# Substitutions in a nanobody directed at an alphaproteobacterial copper(I)-binding protein

The target was a copper(I)-binding protein from Alphaproteobacteria.

Target sequence: MTIAKTIFLGAALALASTAASAHDYKVGSLHIVHPWARATAPSAEVGGAYMTIENKGKTADRLLGGSTPIAEKAEVHTMEMVDGVMKMHEVDGGLEIPAGGEASLAPGGYHVMIVGLKQPLKEGERVPLTLKFEKAGSVDVELAIEAFGAKESGKHDHSSMDKSMEKKN

Starting nanobody (numbered sequentially, not by an antibody scheme): QWQLVESGGGLVQAGGSLRLSCTASGFLLKDLLTGWYRQTAGNEREWVAFIDFGGYIDYADSVKGRFTISRDNAKNTVYLQMNSLKPEDTAVYYCATDGPGGSKEPFYWGQGTPVTVSS

In silico complex, binder last:
């Protein structure tokens, strides 16, 4: 009697379900939702990565930064208006992820700055990024690389302007 | 010697157009946050537009649809194309840069280029 055949059919269905959730990552009580980055010009030395981090737990955590084999470092930065001037700086002590809440990293705000790119980020590729959390530890994610000027994952409202700037080089 | 130099300002009639340039020397703009700002006499400086290190662009509501910021890395220059100009756009226009998060003197201002829009 062939009990093993039934088990393999169940496993095959589970693998199909896993493929459908490839854009979400989990570490402890944290869910990292849709990590993405914009494509860069060929000569760019920096890039920006974006995501939503949901905290399903009862204690706050902090995103301290990260690492990637395709760059020298990955740091948490913010863009903000200070005294009428748009400025950008590293977030001291990391970015808080409130208990039962979330943190949003999006263009024009918080981002993971990828510094010292060893190669350009090309639209359509996937790039490894390790995120480091104060309490939950580290998690490996893949960045979906979107078009120049993308405001969100899967949207290309101003990609023609970025491509125009690239061609002028 | 590190500097930003604005150019392209001048006198123009309402409804007209001007293109401002902000050219860096001594450093590269390609990975920096660059913004345009403007100031009228007796008022605080007003943000107009920015282009970030990765090409994300945004505008103040007062200029959306009329002004366009762009960057040409080969010329190390950021532009502000100003169309459908109004008397209210009269100001001295400045560009400024900020680094990717390094603290080592990443912030520079240009000298300004005056724009006058006559009615």
């Amino acid at each position: 009697m062939t009990i093993a055949k039934t088990i393999f059919l169940g496993a095959a269905l589970a693998l199909a379900s896993t493929a459908a959730s490839a854009h979400d990552y989990k570490v402890g009580s944290l869910h990292i939702v849709h990590p993405w980055a914009r494509a860069t010009a060929p000569s760019a030395e920096v890039g920006g990565a974006y995501m939503t981090i949901e905290n399903k737990g009862k204690t706050a955590d902090r995103l301290l930064g990260g690492s990637t084999p395709i760059a020298e470092k990955a740091e948490v930065h913010t863009m903000e208006m200070v005294d009428g001037v748009m400025k950008m700086h590293e977030v001291d002590g990391g970015l808080e992820i409130p208990a039962g809440g979330e943190a949003s990293l999006a263009p024009g705000g918080y981002h993971v700055m990828i510094v010292g790119l060893k190669q350009p980020l090309k639209e359509g590729e996937r790039v490894p990024l390790t995120l480091k959390f104060e309490k939950a530890g580290s998690v490996d994610v893949e960045l979906a690389i979107e078009a120049f000027g993308a405001k969100e994952s899967g949207k290309h409202d101003h990609s023609s302007m970025d491509k125009s700037m690239e061609k002028k080089n | 010697q590190w500097q930003l130099v604005e150019s392209g300002g001048g006198l123009v009639q309402a409804g007209g157009s001007l293109r401002l340039s902000c050219t860096a020397s001594g450093f590269l703009l390609k990975d920096l946050l660059t913004g345009w700002y403007r100031q009228t006499a007796g008022n605080e400086r007003e943000w107009v537009a920015f282009i970030d290190f990765g090409g994300y662009i945004d505008y103040a509501d007062s200029v959306k649809g009329r002004f366009t910021i762009s960057r040409d890395n080969a010329k190390n220059t950021v532009y502000l194309q100003m169309n459908s100009l109004k008397p209210e756009d009269t100001a001295v226009y400045y560009c400024a840069t900020d680094g990717p998060g390094g603290s080592k003197e990443p912030f520079y201002w240009g000298q300004g280029t005056p724009v006058t829009v006559s009615s």

All structures and outcomes described here were computed from predicted models of the interface, and none was measured.

## L33A

The first design, carrying L33A in CDR1, was less likely to bind than the starting nanobody, by the model. The leucine had rested against target residues M79, M86 and K87, whereas the alanine variant could not be placed on the target with confidence. Leucine suits the flexible, nonpolar side chains of methionines, and cutting it back to a methyl group probably removed useful packing. The starting nanobody remained the template, the best design so far and the basis for the next.

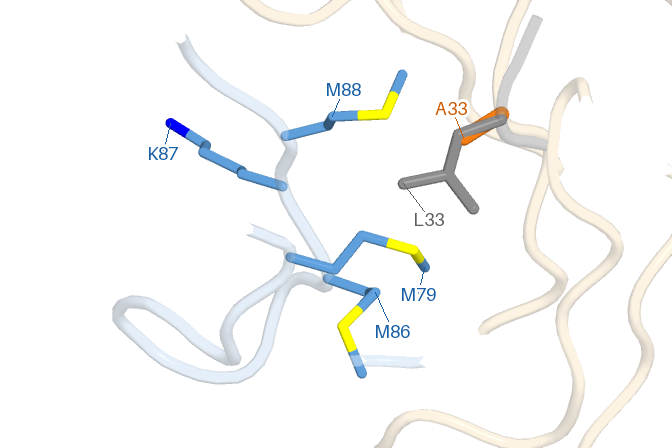
L33A laid onto the earlier pose beside target M79, M86, K87 and M88, with the old side chain in gray, the new one in orange and target residues in blue. Only one of the repeated predictions is pictured each time, with dashes for its possible hydrogen bonds; only those that persist from model to model count as bonds in the text.

## D58K

The charge reversal D58K in CDR2 was favored by the calculation. Neither the aspartate nor the lysine made a persistent contact with the target, so local contacts did not explain the gain. The nanobody did settle into a different pose, in which its CDR3 residue S103 met target H89, and the effect may therefore have been indirect. This design became the template.

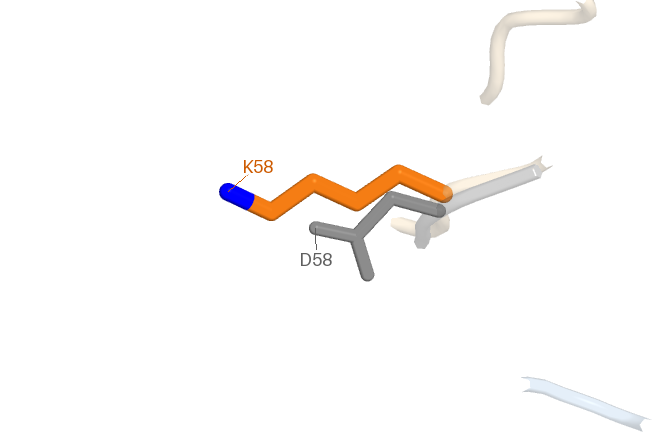
The D58K substitution, with no target residue near enough to be drawn.

## G55Q

Substituting G55Q in CDR2 left predicted binding about the same. The glycine had only grazed target R38 and F148, while the glutamine lay against F148. The added contact apparently offered little, or was offset by the loss of glycine's backbone freedom. The substitution was not retained.

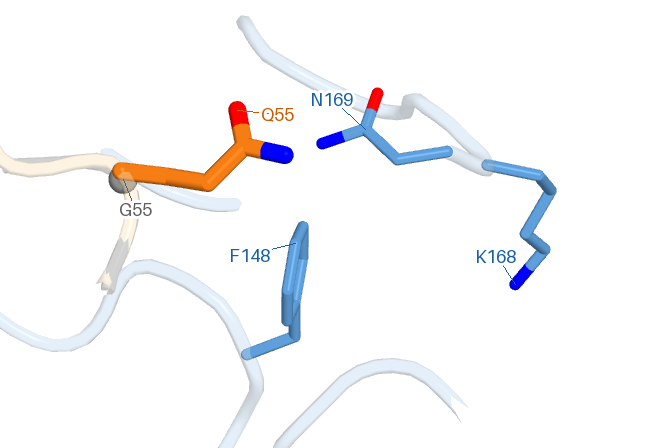
G55Q with target F148, K168 and N169.

## D98E/F107Q

A design pairing two CDR3 substitutions, D98E/F107Q, was predicted to bind more tightly than the template. Binder D98 had been in marginal contact with target M88, and glutamate, longer by one methylene, packed against that residue. At binder position 107, a phenylalanine resting on target V85 gave way to a glutamine that hydrogen-bonded to the backbone of target M86. Either the longer reach or the new polar contact could have helped, but neither substitution was tested alone. Both joined D58K in the template.

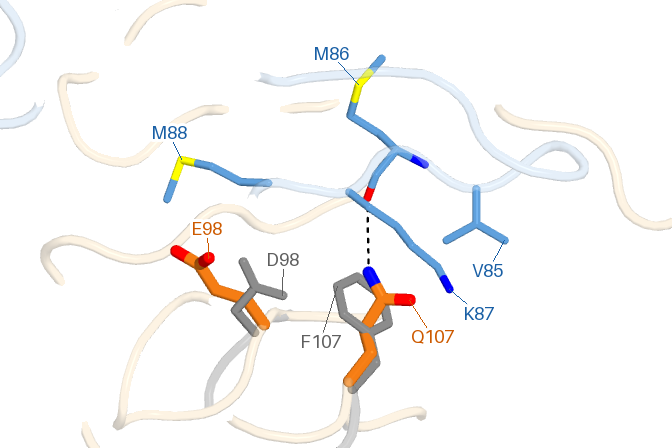
D98E/F107Q alongside target V85, M86, K87 and M88.

## L33A/Q107L

The calculation strongly disfavored L33A/Q107L. Where binder L33 had covered target M79, M86 and K87, alanine merely brushed M88. Leucine at binder position 107 made a nonpolar contact with target V85, but its side chain could not reproduce the hydrogen bond to the M86 backbone. Because L33A had already been disfavored alone, its lost packing probably contributed, although the share due to Q107L could not be separated. The template was unchanged.

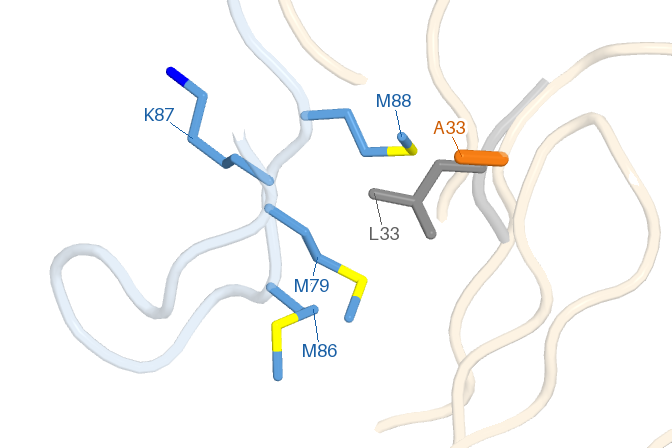
The L33A substitution with target M79, M86, K87 and M88.

## Y56D

With Y56D in CDR2, the nanobody was much less likely to bind, by the model. The tyrosine had lain against target P107 and G108, and no reliable pose emerged for the aspartate variant. A proline ring and the exposed backbone of a glycine offer a good surface for a flat aromatic side chain, which a short, charged one would presumably cover poorly. The template kept Y56.

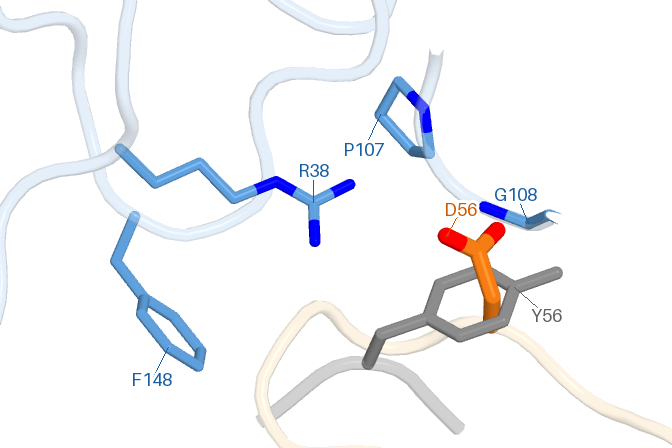
Y56D near target R38, P107, G108 and F148.

## Y56E

Y56E, which placed a longer acid at the same position, was predicted to bind far more weakly than the template. Once again, a defined contact with target P107 and G108 gave way to an uncertain placement of the nanobody. An extra methylene did not compensate for the ring, even with the positive target residue R38 nearby, suggesting that packing surface mattered more here than charge. The design was set aside.

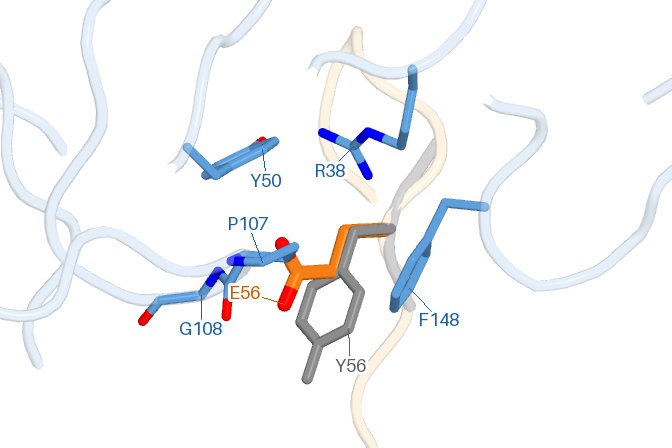
Y56E superimposed on the earlier pose, with target R38, Y50, P107, G108 and F148.

## E105D

The conservative CDR3 substitution E105D was neither favored nor disfavored. Neither acid engaged the target consistently. Elsewhere, binder Y56 gained a contact with target K151, and binder Q107 lost its hydrogen bond to the backbone of target M86. These changes may have cancelled, or each may have mattered little. E105 stayed in the template.

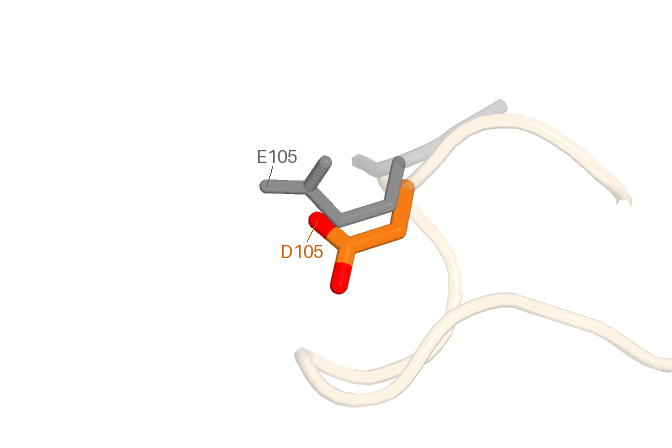
The E105D substitution, with no target residue within drawing range.

## D52Y

By the model, D52Y in CDR2 made binding much less likely. The aspartate had formed a salt bridge with target R38 while also touching M79, and the tyrosine variant had no dependable pose. The substitution removed the charge that complemented the arginine and introduced a much larger side chain, either of which could have disrupted the site. It was not carried forward.

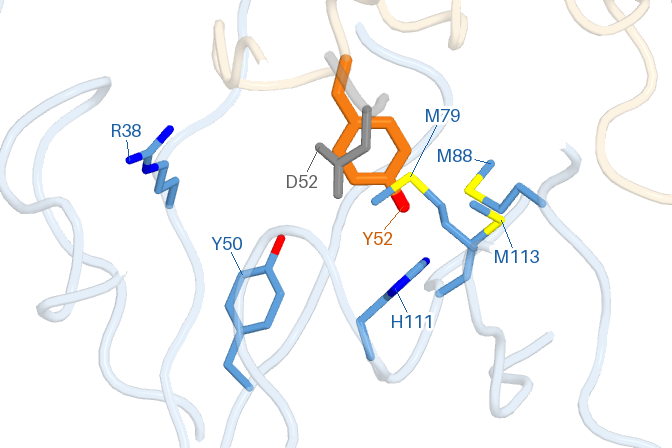
D52Y among target R38, Y50, M79, M88, H111 and M113.

## G54D

The CDR2 design G54D was about as likely to bind as the template, by the model. Glycine had made only glancing contact with target R38. In a shifted pose, the new residue hydrogen-bonded to R38 through its backbone and also formed a hydrogen bond with target Y50. Polar groups must give up water to make such bonds, which may explain why there was no net gain. The template retained G54.

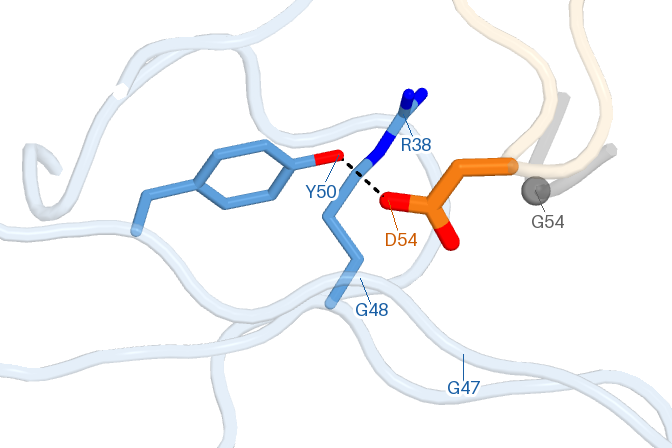
G54D with target R38, G47, G48 and Y50.

## F50V

Tighter binding was predicted for F50V in CDR2. The phenylalanine had contacted target M79 and M86, whereas valine reached only M86. The pose shifted, however, bringing binder framework residue W47 onto target M86 and binder Y56 onto target M79. Meanwhile, binder D52 lost contact with M79, and binder Q107 lost its hydrogen bond to the M86 backbone.

A plausible reading was that the smaller, still hydrophobic side chain allowed neighboring aromatic residues to close around the methionines. The result also suggested that the Q107 hydrogen bond was dispensable. F50V was added to the template, which now carried F50V/D58K/D98E/F107Q.

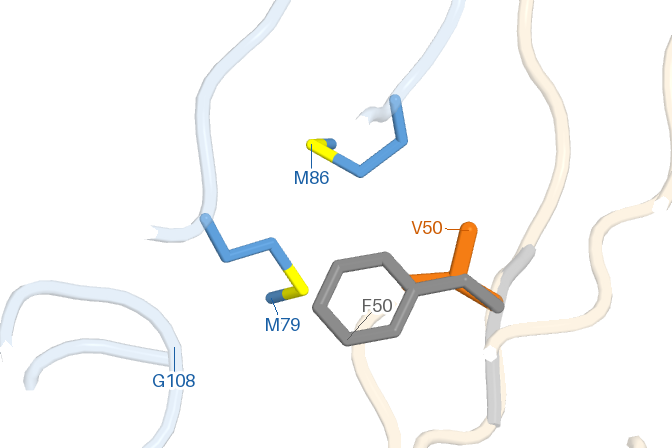
F50V beside target M79, M86 and G108.

## F53Q/Y56V

The CDR2 pair F53Q/Y56V was heavily disfavored by the calculation. Binder F53 had occupied a broad patch formed by target V46, G47, G48, M88, H111 and M113, while binder Y56 had spanned target M79, P107 and G108. Without the two rings, the model found no convincing arrangement of the complex. Glutamine was probably too polar for the first surface, or valine too small for the second, or both. Neither substitution was kept.

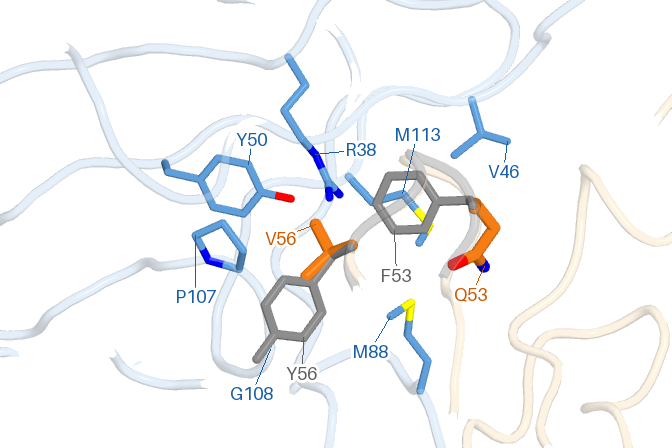
F53Q/Y56V laid onto the earlier pose, with target R38, V46, Y50, M88, P107, G108 and M113.

## D31K/Y56L

Combining CDR1 and CDR2 substitutions in D31K/Y56L gave much weaker predicted binding. Binder D31 had contacted target E45 and V46 and hydrogen-bonded to the E45 backbone, despite the proximity of the two negative charges. Lysine might have relieved that repulsion, and leucine preserved hydrophobic character at binder position 56, yet the variant could not be positioned reliably. The loss could have come from the D31 contacts, from the tyrosine's packing on target M79, P107 and G108, or from both. The template stood.

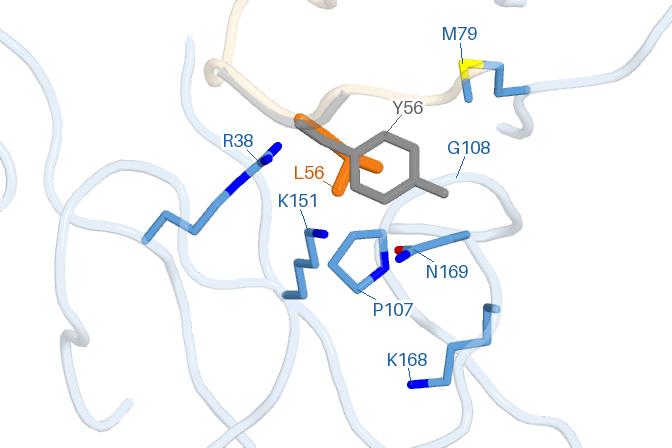
Y56L overlaid on the earlier pose, with target residues including R38, M79, P107 and G108.

## K30N/L33V

The CDR1 design K30N/L33V was far less likely to bind, according to the model. Binder K30 had formed a salt bridge with target E45 and a hydrogen bond to the backbone of S43, while the shorter, neutral asparagine only skimmed S43, A44 and E45. In the altered pose, binder V33 touched target M79 and M88 but no longer reached M86 or K87, as leucine had. A charge pair and a hydrophobic contact thus changed together, and neither could be held solely responsible. Both substitutions were discarded.

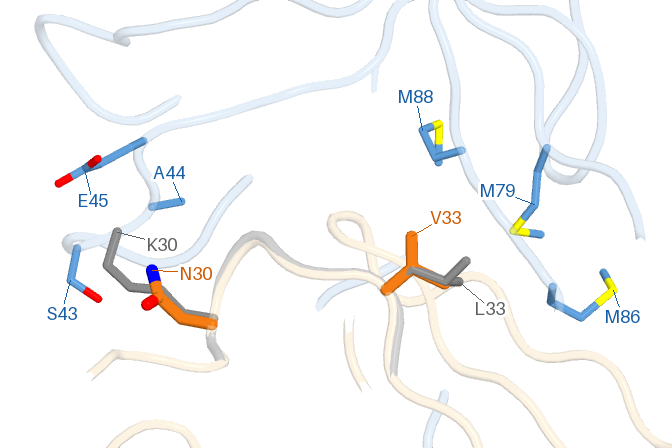
K30N/L33V with the old binder laid onto the new pose, showing target S43, A44, E45, M79, M86 and M88.

## Y56D in the F50V background

Introduced into the template that now contained V50, Y56D was strongly disfavored. This time a pose was obtained, shifted so that the aspartate formed a salt bridge with target R38 and touched P107. The tyrosine's contacts with target M79 and G108 were gone, as was that between binder S103 and target H89. The new charge pair apparently could not repay the lost packing, consistent with the earlier acidic substitutions at this position. Y56 was retained.

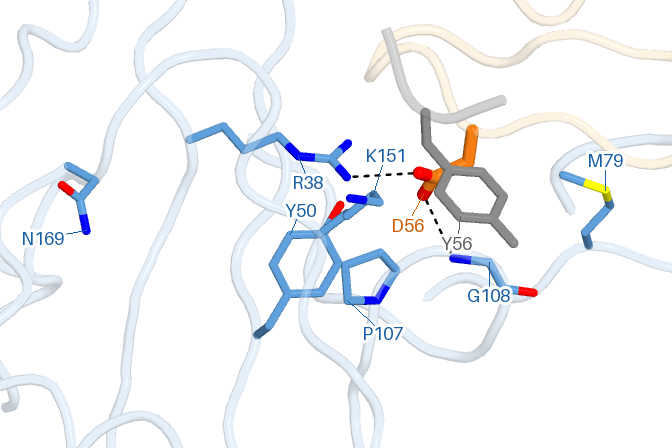
Y56D with surrounding target residues including R38, Y50, M79, P107 and G108.

## L33W

L33W in CDR1 was predicted to bind much more weakly. Leucine had fitted against target M79, M86 and K87, but the tryptophan variant yielded no trustworthy pose. The rigid indole may have been too bulky for this space. Together with the designs containing alanine or valine, this suggested a need for leucine's particular size and shape, beyond hydrophobicity alone. The template was left as it was.

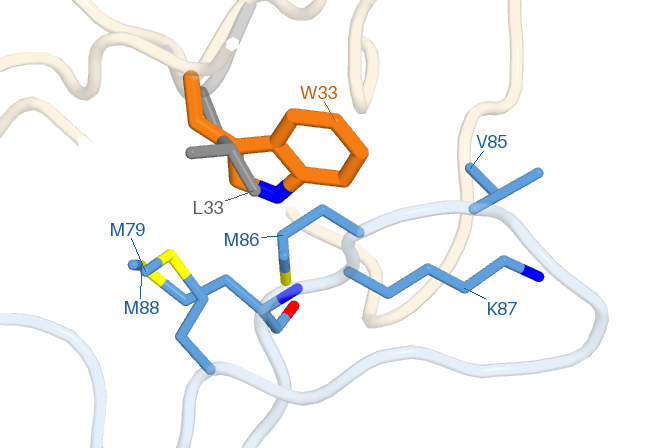
L33W placed on the earlier pose, with target M79, V85, M86, K87 and M88.

## D31H/G54M

The calculation disfavored D31H/G54M, spanning CDR1 and CDR2, by a wide margin. Histidine still touched target E45 but lacked the aspartate's backbone hydrogen bond and its contact with V46. Binder G54 had scarcely reached target R38 and F148, whereas methionine extended onto G47, G48 and H111, part of the surface used by binder F53.

As the pose shifted, F53 lost target G47 and G48, and binder L33 lost target M79, although binder D52 gained contacts with M79 and M88. The methionine may have competed with F53 for its site, but its effect could not be separated from that of D31H. Neither substitution was adopted.

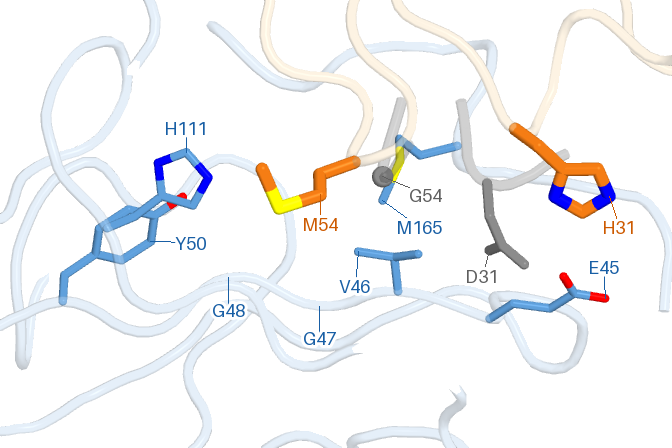
D31H/G54M with target residues including E45, V46, G47, G48 and H111.

## F50V/D58K/D98E/F107Q and the target's preferences

The best design overall carried F50V/D58K/D98E/F107Q. It was predicted to bind much more tightly than the starting nanobody, although its interface was modelled with only moderate confidence.

Final sequence: QWQLVESGGGLVQAGGSLRLSCTASGFLLKDLLTGWYRQTAGNEREWVAVIDFGGYIKYADSVKGRFTISRDNAKNTVYLQMNSLKPEDTAVYYCATEGPGGSKEPQYWGQGTPVTVSS

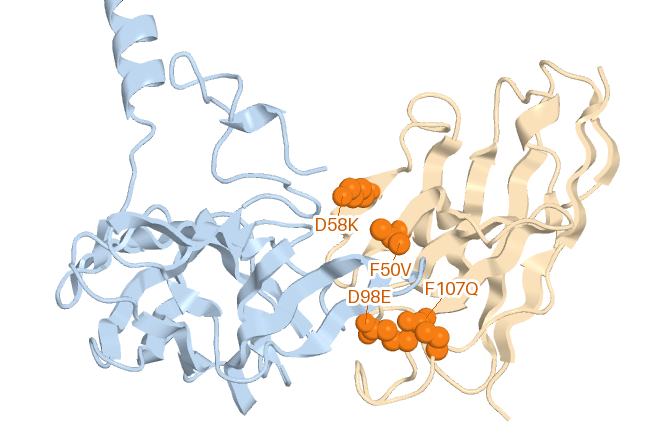
The whole final complex, with the target in pale blue, the binder in pale orange and side chains that differ from the start as orange spheres.

The predictions favored a binder that fitted hydrophobic side chains closely around the target's methionine-rich strands. Binder L33 supplied a medium-sized aliphatic group against target M79, M86 and K87, and valine was preferred to phenylalanine at binder position 50. Aromatic residues covered the surrounding surface: binder Y56 lay on target M79, P107 and G108, and binder F53 on the patch around V46, M88 and M113, although F53 was never changed alone. Framework residues Y37, W47 and W109 of the binder covered target M81, V85 and M86 between them, but were not varied.

The favored polar contacts were those of a small acid at binder position 52 with target R38 and, on the weaker evidence of paired substitutions, binder K30 and D31 with the target loop around E45. In CDR3, E98 and Q107 were favored as a pair, ending with a hydrogen bond to the backbone of target M88 and a contact with V85, respectively. Lysine was preferred to aspartate at binder position 58 without any steady contact to explain it.

The predictions argued against shrinking or enlarging binder L33, replacing Y56 with an acid, putting a bulky neutral residue in place of D52 and, more tentatively, crowding F53 from position 54. Extra contacts from G54D or G55Q brought no clear benefit, and even a new salt bridge did not make up for lost aromatic packing.